# Fitting a helical minibinder to a putative pre-16S rRNA nuclease

A surface that mixes exposed hydrophobic side chains with charges and loop backbone poses a chemical problem: a binder must cover the greasy parts without stranding polar groups that water would otherwise satisfy. Here that surface belonged to a putative pre-16S rRNA nuclease from the Parcubacteria group, and the binder was an 85-residue minibinder.

Target sequence: MKVLAIDYGAKRVGLAIGDSETNLALPHGVLADMNDDELVNRLKEIIIEEEIDIIIVGEPVTLMGHASEQTQKSREFAQFLEKYLTVPVKLFDERLTSRRADAATLGATMPTRNRDELAAMFLLQDYLDKQKSNNF

Starting binder: KKKKKKKKKKKLIEIIKRMIRFFKRLAEENGGNEEAAEKAIKKAQEFEKKAEKGMTAEEIEKFIKELKTLFYSLIAALAEEAKKQ

In silico complex, binder last:
């Protein structure tokens, strides 16, 4: 199963692609300076090119479980994608990520552009690790 | 078994190519990390050549695990080198 992970932000969207059979997430670039229609069209191309089966979108809730403005935007983005894309779209709770500290450390030392795709990679790796666990 | 091995080999090649694309993108966009990115690309290309020679299904699985370790160690090295900038 091939998974595309999206780290959604107002100005930039970080992408990562991984496979549940190999259990390895890898960064797949950043999309920037796009309106919603341009973004959807690019994602449709990626879905075909990379044979994506499912999309996950990070849901940035606080540690207390409260929704923020960014949480609401991520939820609306996922609903928008689900309407226009041909693959399932799931929200993945970022509080469940064990790799958030690693992403923050690398993000502090990496250029901004790579930071976003690496954040998506870490999100996706946690998703893949949990799917492997839950299948047993 | 032959069908499963061919599928795993295809996945291994995909992993290597994605790693190479990432490190090339990193080198093009982030000047100060170019040397480390070149080392990563060269190492990934060595793995690609090994995969093309033919491998058992067990060797392919072992190689995928080694690539995961290599990828994260290379990212950590690039992050450490960037701190010196």
């Amino acid at each position: 199963m091939k998974v595309l992970a999206i780290d959604y932000g107002a100005k930039r969207v970080g992408l990562a692609i991984g496979d549940s059979e190999t259990n390895l997430a890898l960064p797949h670039g950043v999309l920037a300076d796009m309106n919603d229609d341009e973004l959807v069209n690019r994602l449709k191309e990626i879905i075909i090119e990379e044979e994506i089966d499912i999309i996950i979108v990070g849901e940035p809730v606080t540690l207390m479980g409260h929704a923020s403005e960014q949480t609401q935007k991520s939820r609306e983005f996922a609903q928008f994608l689900e309407k226009y894309l041909t693959v399932p779209v799931k929200l993945f709770d970022e509080r469940l990520t064990s790799r958030r500290a690693d992403a923050a450390t690398l993000g502090a030392t990496m250029p901004t552009r790579n930071r976003d795709e690496l954040a998506a990679m870490f999100l996706l790796q946690d998703y893949l690790d949990k799917q492997k666990s839950n299948n047993f | 078994k032959k069908k499963k091995k061919k599928k795993k080999k295809k996945k291994l090649i995909e992993i290597i190519k994605r790693m190479i694309r990432f490190f090339k993108r990193l080198a093009e966009e982030n000047g100060g990390n170019e040397e480390a990115a070149e080392k990563a690309i060269k190492k990934a290309q060595e793995f690609e050549k090994k995969a093309e020679k033919g491998m058992t299904a067990e060797e392919i699985e072992k190689f995928i695990k080694e690539l995961k370790t290599l990828f994260y160690s290379l990212i950590a090295a690039l992050a450490e080198e960037a701190k010196k900038q």

All structures and outcomes were computed rather than measured, so real binding may differ.

The starting binder met the target mainly through helices 1 and 3. Each mutant carried one or more swaps in the binder and was compared with the reference, the best design up to that point.

## 1. Lys7 to Arg

With Lys7 to Arg, the binder was predicted to bind about as well as before. Both side chains formed a salt bridge from helix 1 to target Glu21, so one positive group seemed to serve as well as the other. The starting design remained the reference.

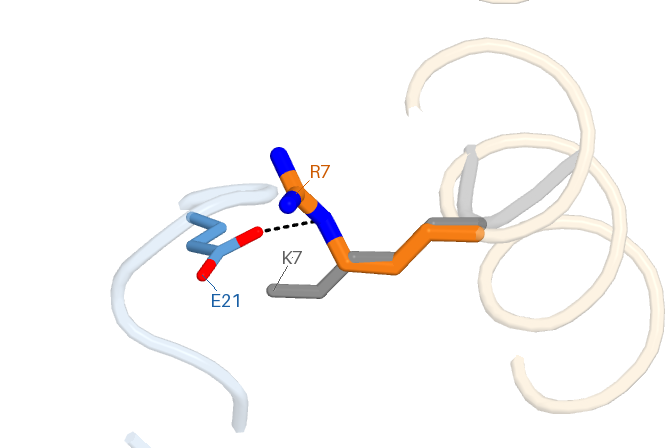
Lys7 to Arg beside target Glu21, with the old side chain gray, the new one orange and target residues blue. Dashes in these pictures mark polar contacts in a single prediction; only those that persist from model to model count as bonds in the text.

## 2. Arg18 to His, Met55 to Glu, Ala79 to Ser

Predicted binding went down with Arg18 to His, Met55 to Glu and Ala79 to Ser, and the mutant was dropped. On helix 1, His18 gave up arginine's salt bridge to target Glu50 but hydrogen-bonded to the backbone of target Pro27. On helix 3, Ser79 bonded to the backbone of target Thr109. Loop position 55 had no lasting target contact in either form. The binder shifted and salt bridges to target Lys2 and Arg113 broke, but no single swap could be blamed.

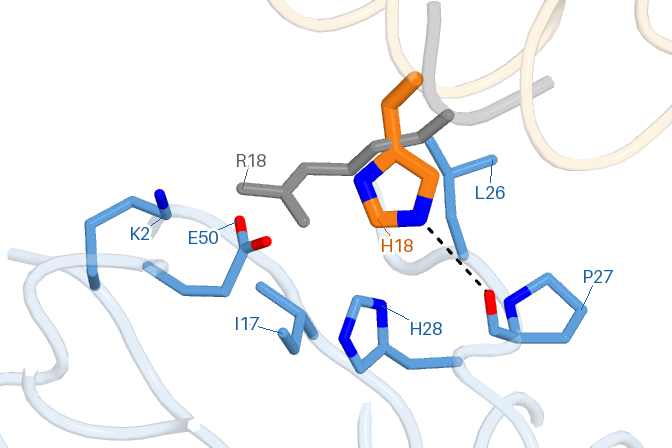
Arg18 to His among target Lys2, Leu26, Pro27, His28 and Glu50.

## 3. Arg25 to Met, Glu29 to Asp, Ile64 to Thr, Phe71 to Tyr

After Arg25 to Met, Glu29 to Asp, Ile64 to Thr and Phe71 to Tyr, the modelled interface was plausibly less stable. Met25 could not keep the salt bridge to target Glu117, and Asp29 traded one with target Arg113 for a hydrogen bond to target Asn114. Thr64 still touched target Thr22, but Tyr71 lost target Leu26 and Pro27, keeping only Met121. Both charge pairing and hydrophobic cover had thinned, and the reference stood.

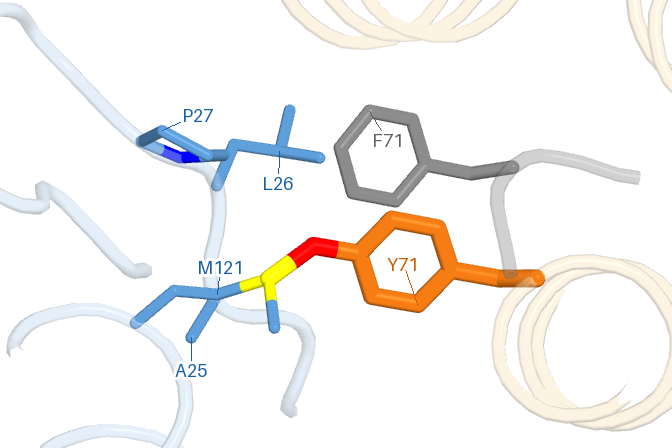
Phe71 to Tyr near target Leu26, Pro27 and Met121.

## 4. Lys8 to Met, Arg18 to His, Ala79 to Ser

In simulations, the mutant with Lys8 to Met, Arg18 to His and Ala79 to Ser was predicted to bind far more favorably, and it became the reference. Met8 lay against target Glu21 and Thr22, where lysine had made no lasting contact. His18 removed a positive charge near target Lys2, touched target His28 and bonded to the backbone of target Pro27. Ser79 settled against target Thr109 and Met110.

Mutant 2 shared the last two swaps, so the difference lay in gaining Met8, retaining Met55, or both.

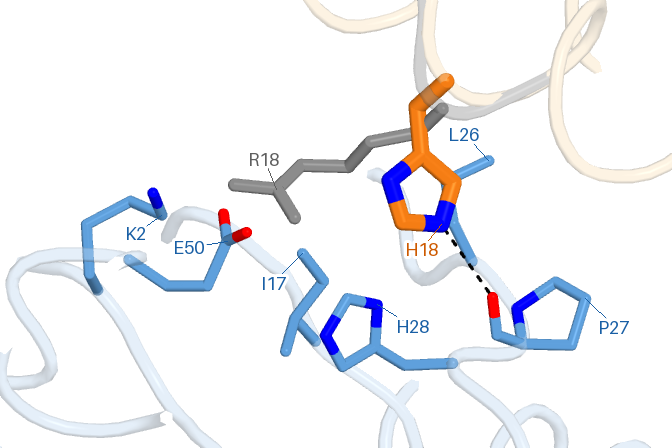
Arg18 to His with target Lys2, Ile17, Leu26, Pro27, His28 and Glu50.

## 5. Phe22 to Trp, Ile64 to Val, Leu67 to Ala, Lys68 to Ser

Relative to the reference, the mutant with Phe22 to Trp, Ile64 to Val, Leu67 to Ala and Lys68 to Ser was predicted to bind far worse, and was discarded. Trp22 added contact with target Leu118 and a hydrogen bond to target Glu117. The swapped helix 3 side chains all shrank, however: Val64 left target Thr22, Ser68 left target Gln125, and none of them held target Leu24 firmly. That lost cover may have outweighed anything the larger ring offered.

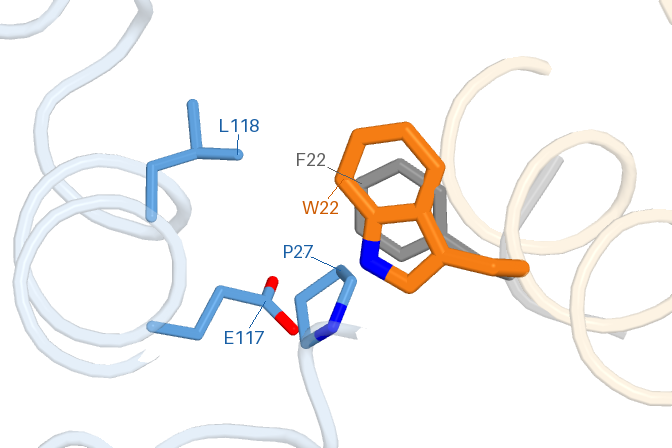
Phe22 to Trp beside target Pro27, Glu117 and Leu118.

## 6. Ile15 to Val, Leu26 to Val, Glu35 to Ala, Thr69 to Val

With Ile15 to Val, Leu26 to Val, Glu35 to Ala and Thr69 to Val, the binder ended up with better predicted binding, and all four swaps were carried forward. Val15 kept target Leu26 but released target Thr22 and Leu24, while binder Val26 only grazed target Met110 and Asn114. Positions 35 and 69 stayed off the target.

Elsewhere, binder Leu12 reached target Thr22, Ile75 reached target Leu106, and Ser79 bonded to the backbone of target Thr109. Smaller side chains may have let the helices seat better.

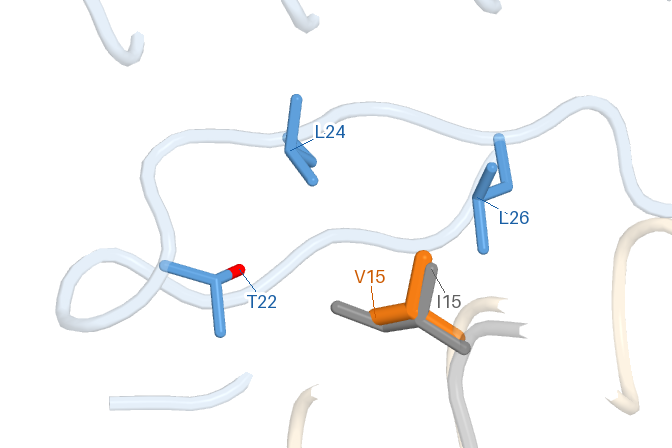
Ile15 to Val near target Thr22, Leu24 and Leu26.

## 7. Leu12 to Val, His18 to Arg, Leu67 to Tyr, Ser79 to Met

Computed binding fell sharply with Leu12 to Val, His18 to Arg, Leu67 to Tyr and Ser79 to Met, so the reference stayed. Val12 fell short of target Thr22, though Tyr67 leaned on target Leu24. Arg18 regained target Glu50 but lost the bond to target Pro27 and again sat near positive target Lys2. Met79 touched target Met110 and Pro111 but, lacking a hydroxyl, gave up serine's hydrogen bonds to target Ala108 and Thr109. The lost backbone bonds were a plausible cost.

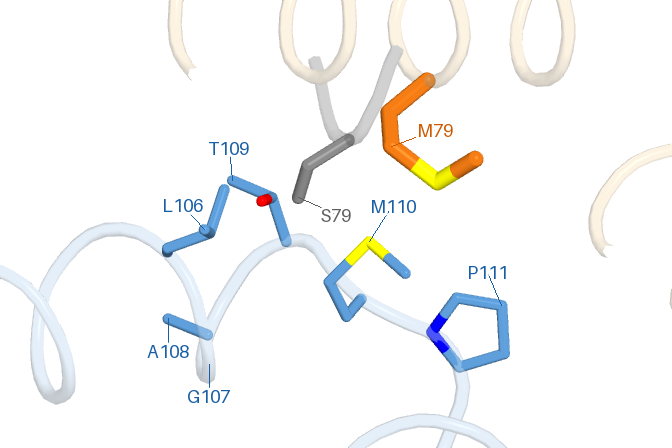
Ser79 to Met along the target loop from Leu106 to Pro111.

## 8. Met8 to Val, Leu12 to Phe, Glu29 to Gln, Ile64 to Ala

The predicted interface after Met8 to Val, Leu12 to Phe, Glu29 to Gln and Ile64 to Ala was plausibly less stable, and the mutant was set aside. Phe12 spanned target Thr22 and Leu24, and Gln29 replaced a repulsion from target Glu117 with a hydrogen bond to target Asn114. But Val8 lost target Glu21 and Thr22, and Ala64 barely reached target Leu24, suggesting that side-chain length mattered at this end of the site.

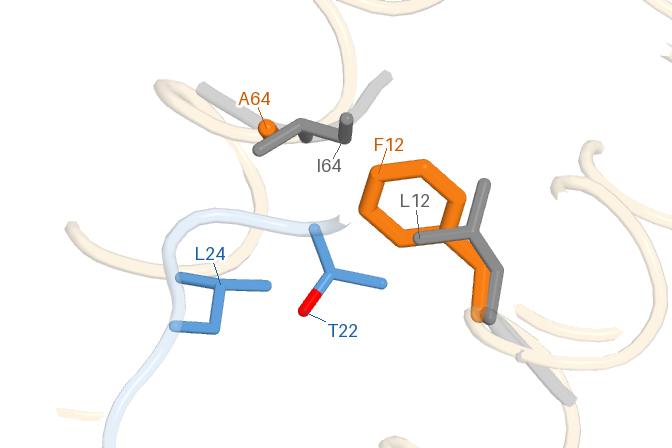
Leu12 to Phe and Ile64 to Ala around target Thr22 and Leu24.

## 9. Ile75 to Leu

The Ile75 to Leu mutant was predicted to bind less favorably than the reference and was not kept. Isoleucine on helix 3 had touched target Leu106, Met110 and Leu118, whereas leucine missed Met110. As the two are isomers, the position of the branch probably mattered more than hydrophobicity alone.

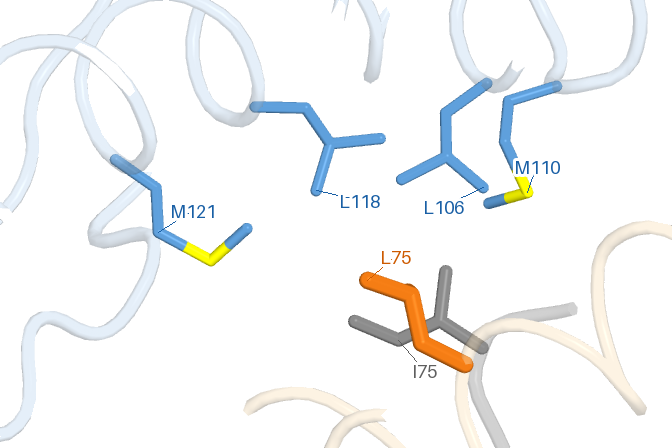
Ile75 to Leu among target Leu106, Met110, Leu118 and Met121.

## 10. Arg25 to Ile

Against the reference, Arg25 to Ile was predicted to bind far worse and was dropped. Arginine had reached from helix 1 to form a salt bridge with target Glu117, while short, uncharged isoleucine found no partner. Binder Asn30 also lost its hydrogen bond to target Asn114, so the charge pair may have steadied its neighbors.

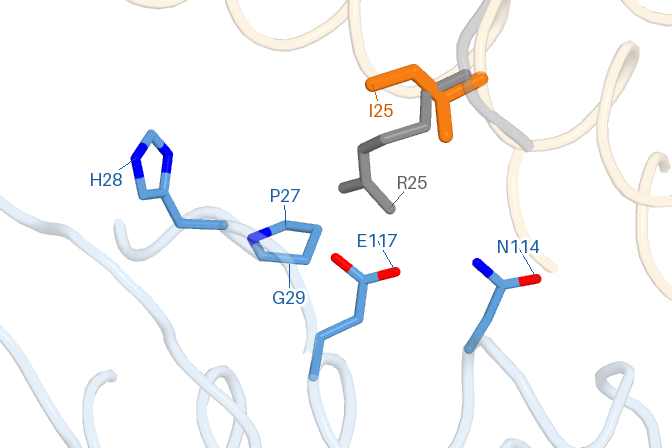
Arg25 to Ile near target Asn114 and Glu117.

## 11. Leu12 to Val, Asn30 to Val, Ala76 to Leu, Ser79 to Asp

Leu12 to Val, Asn30 to Val, Ala76 to Leu and Ser79 to Asp left the binder with worse predicted binding, and the reference held. Val12 again lost target Thr22. Val30 stayed on target Pro111 but could not hydrogen-bond to target Asn114. Leu76 gained target Leu106, and Asp79 preserved serine's loop bonds. The losses at 12 and 30 were plausible causes, though a cost from the new charge could not be excluded.

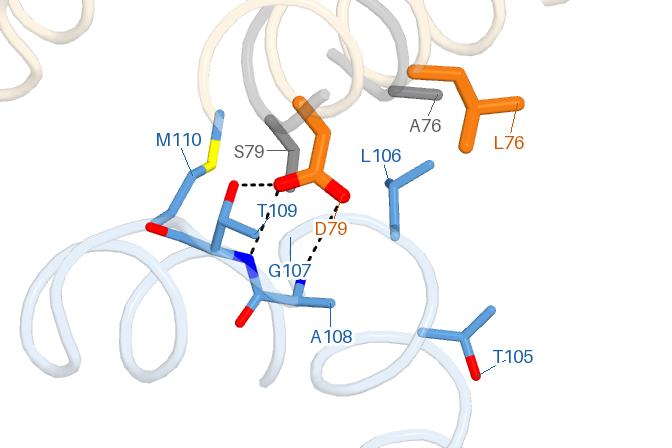
Ser79 to Asp and Ala76 to Leu beside target Leu106, Gly107, Ala108 and Thr109.

## 12. Lys68 to His

With Lys68 to His, expected binding went down, and lysine was retained. Histidine kept the contacts with target Leu24 and Gln125 and added a hydrogen bond to the backbone of target Asn23, so its own contacts did not explain the decline. The rigid ring may have unsettled helix 3, where Ile64 lost target Leu24 and Ile75 lost target Leu118.

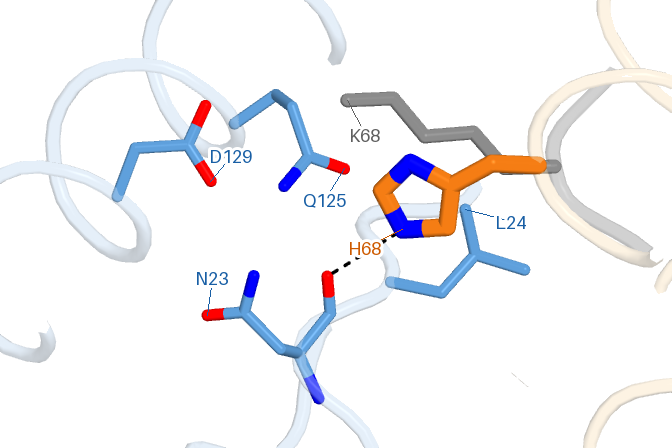
Lys68 to His among target Asn23, Leu24, Gln125 and Asp129.

## 13. Lys7 to Trp, Leu67 to Arg, Ile75 to Asn, Ala82 to Gly

Following Lys7 to Trp, Leu67 to Arg, Ile75 to Asn and Ala82 to Gly, the computed interface was plausibly less stable, leaving the reference in place. Trp7 rested on target Glu21, Arg67 hydrogen-bonded to target Ala25 and Gln125, and Gly82 lost a faint touch on target Thr109. Asn75 bonded to target Arg115 but left target Leu106 and Met110, and the binder shifted. The new polar bonds apparently did not repay the disturbed packing.

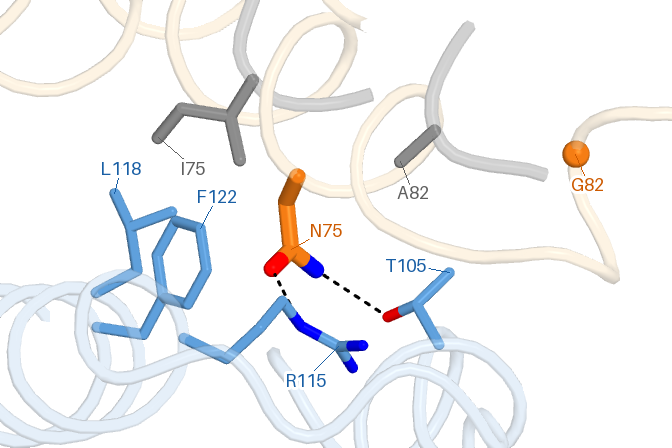
Ile75 to Asn and Ala82 to Gly, with the old binder laid onto the new pose, near target Thr105, Arg115, Leu118 and Phe122.

## 14. Asn33 to Leu

In simulations, the Asn33 to Leu mutant was predicted to bind more favorably, and it became the reference. Asparagine on helix 2 had made no lasting target contact, whereas leucine lay against target Pro111. Covering proline's nonpolar ring probably extended the hydrophobic interface, and binder Ile75 also gained target Met121.

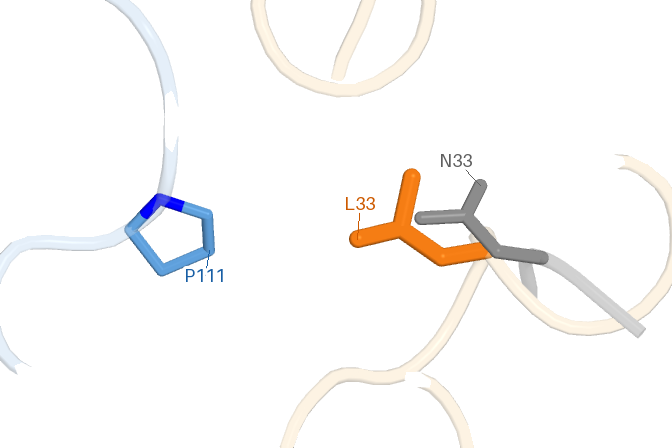
Asn33 to Leu beside target Pro111.

## 15. Lys17 to Arg

Lys17 to Arg was predicted to bind about the same as the reference and was not adopted. Neither side chain engaged the target from this helix 1 position, and the charge was unchanged.

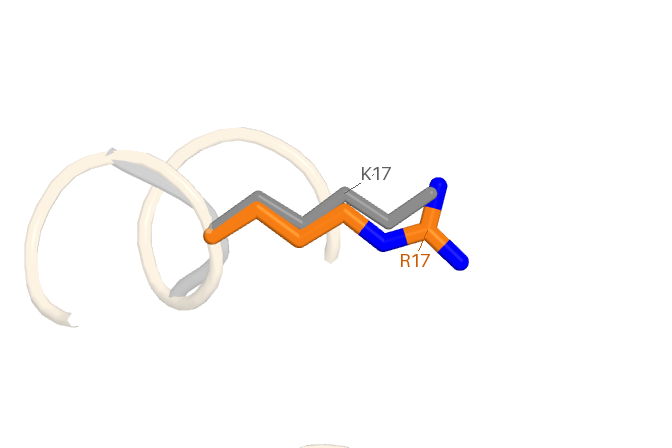
Lys17 to Arg, with no target residue close enough to be drawn.

## 16. Lys11 to Met, Val26 to Leu, Phe71 to Leu, Lys83 to Gln

With Lys11 to Met, Val26 to Leu, Phe71 to Leu and Lys83 to Gln, the binder ended up binding worse in the prediction, and none was kept. Met11 forfeited the salt bridges to target Asp19 and Glu21. Binder Leu26 lost target Met110, and Leu71 lost target Pro27 and Met121, while Gln83 still touched target Thr109. Removing either the charge at 11 or the broad ring at 71 could have accounted for the decline.

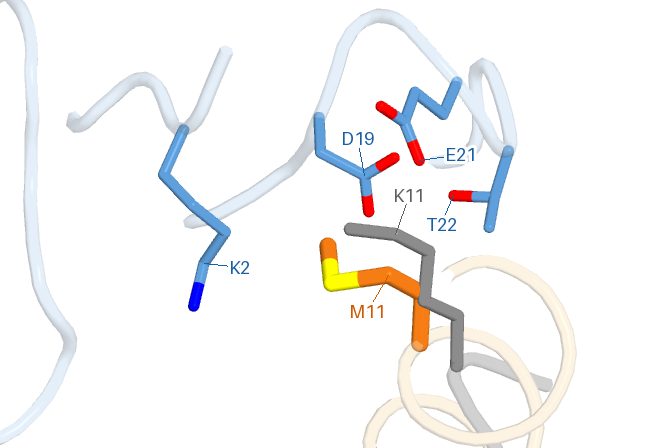
Lys11 to Met near target Lys2, Asp19, Glu21 and Thr22.

## 17. Arg25 to Ile

Predicted binding went down when Arg25 to Ile was made in the reference carrying Leu33, so arginine stayed. The salt bridge to target Glu117 vanished again, and a new one between binder Lys68 and target Asp129 apparently did not compensate. The penalty was smaller than in mutant 10 but pointed the same way.

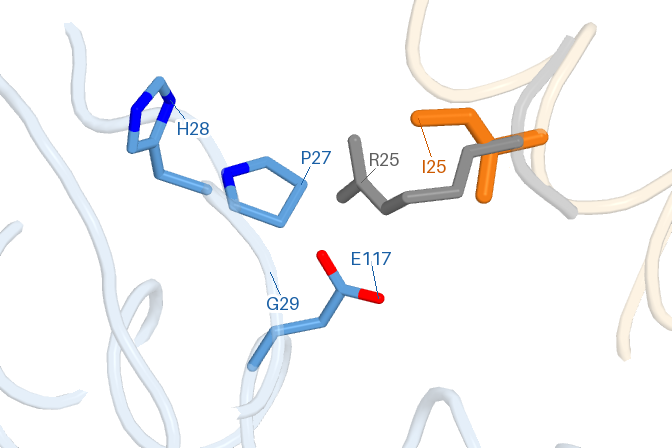
Arg25 to Ile near target Pro27, His28, Gly29 and Glu117.

## 18. Glu81 to Gln

After Glu81 to Gln, the modelled interface was plausibly as stable as before, and the reference was unchanged. Neither residue contacted the target from helix 3. Several contacts elsewhere came and went, some just as in mutant 17, a reason to read such small rearrangements cautiously.

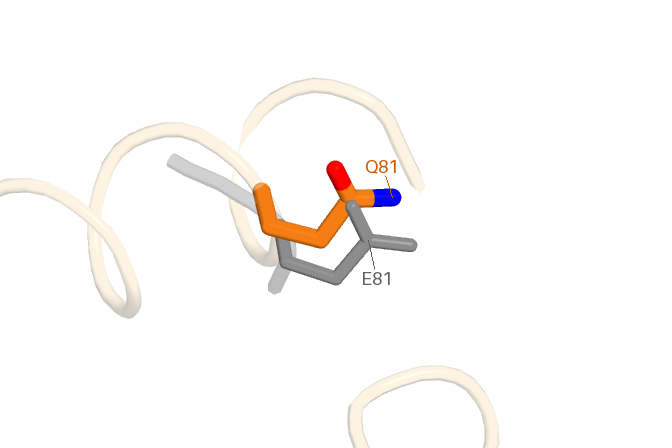
Glu81 to Gln, with no target residue near enough to be shown.

## 19. Leu12 to Thr, Phe22 to Leu, Ser79 to Asp

In simulations, the mutant with Leu12 to Thr, Phe22 to Leu and Ser79 to Asp was predicted to bind far less favorably, and it was discarded. Thr12 lost target Thr22, and Leu22 kept target Pro27 but not Glu117. Asp79 still hydrogen-bonded to target Thr109 but, unlike in mutant 11, lost the bonds to its backbone. Contacts had weakened all along the site, so the cost may have been shared.

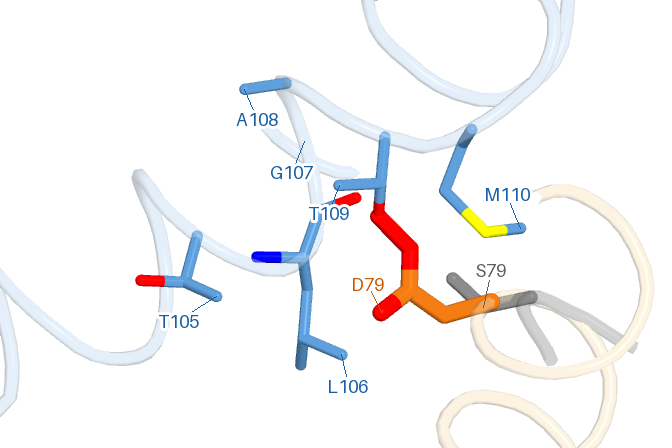
Ser79 to Asp beside target Leu106, Thr109 and Met110.

## What the predictions favored

The best design was mutant 14, with a confidently modelled interface and far better predicted binding than the start. It carried Met8, Val15, His18, Val26, Leu33, Ala35, Val69 and Ser79.

Final binder: KKKKKKKMKKKLIEVIKHMIRFFKRVAEENGGLEAAAEKAIKKAQEFEKKAEKGMTAEEIEKFIKELKVLFYSLIAALSEEAKKQ

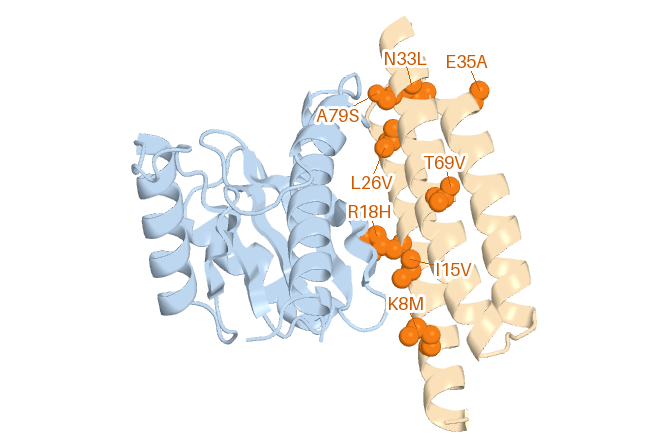
The final complex, with the target pale blue, the binder pale orange and side chains that differ from the start as orange spheres.

Single swaps gave the clearest guidance. The predictions favored a long positive side chain at binder position 25 for target Glu117, leucine at 33 against target Pro111, isoleucine over leucine at 75 among target Leu106 and Leu118, and lysine over histidine at 68.

Grouped swaps suggested the rest. At the target's Asp19 to Thr22 stretch, the predictions favored a positive Lys11 flanked by nonpolar Met8 and Leu12. Across target Leu24 to His28, they favored compact Val15, hydrogen-bonding His18, Ile64, and the aromatic rings of Phe22 and Phe71. The target loop around Thr109 suited a small hydroxyl at 79, with Val26 and Asn30 meeting target Met110 and Asn114.

The changes to avoid, by these predictions, were removing the charges at 11 and 25, shortening binder side chains 8, 12 and 64 around target Thr22 and Leu24, and trading fitted hydrophobic packing for extra hydrogen bonds.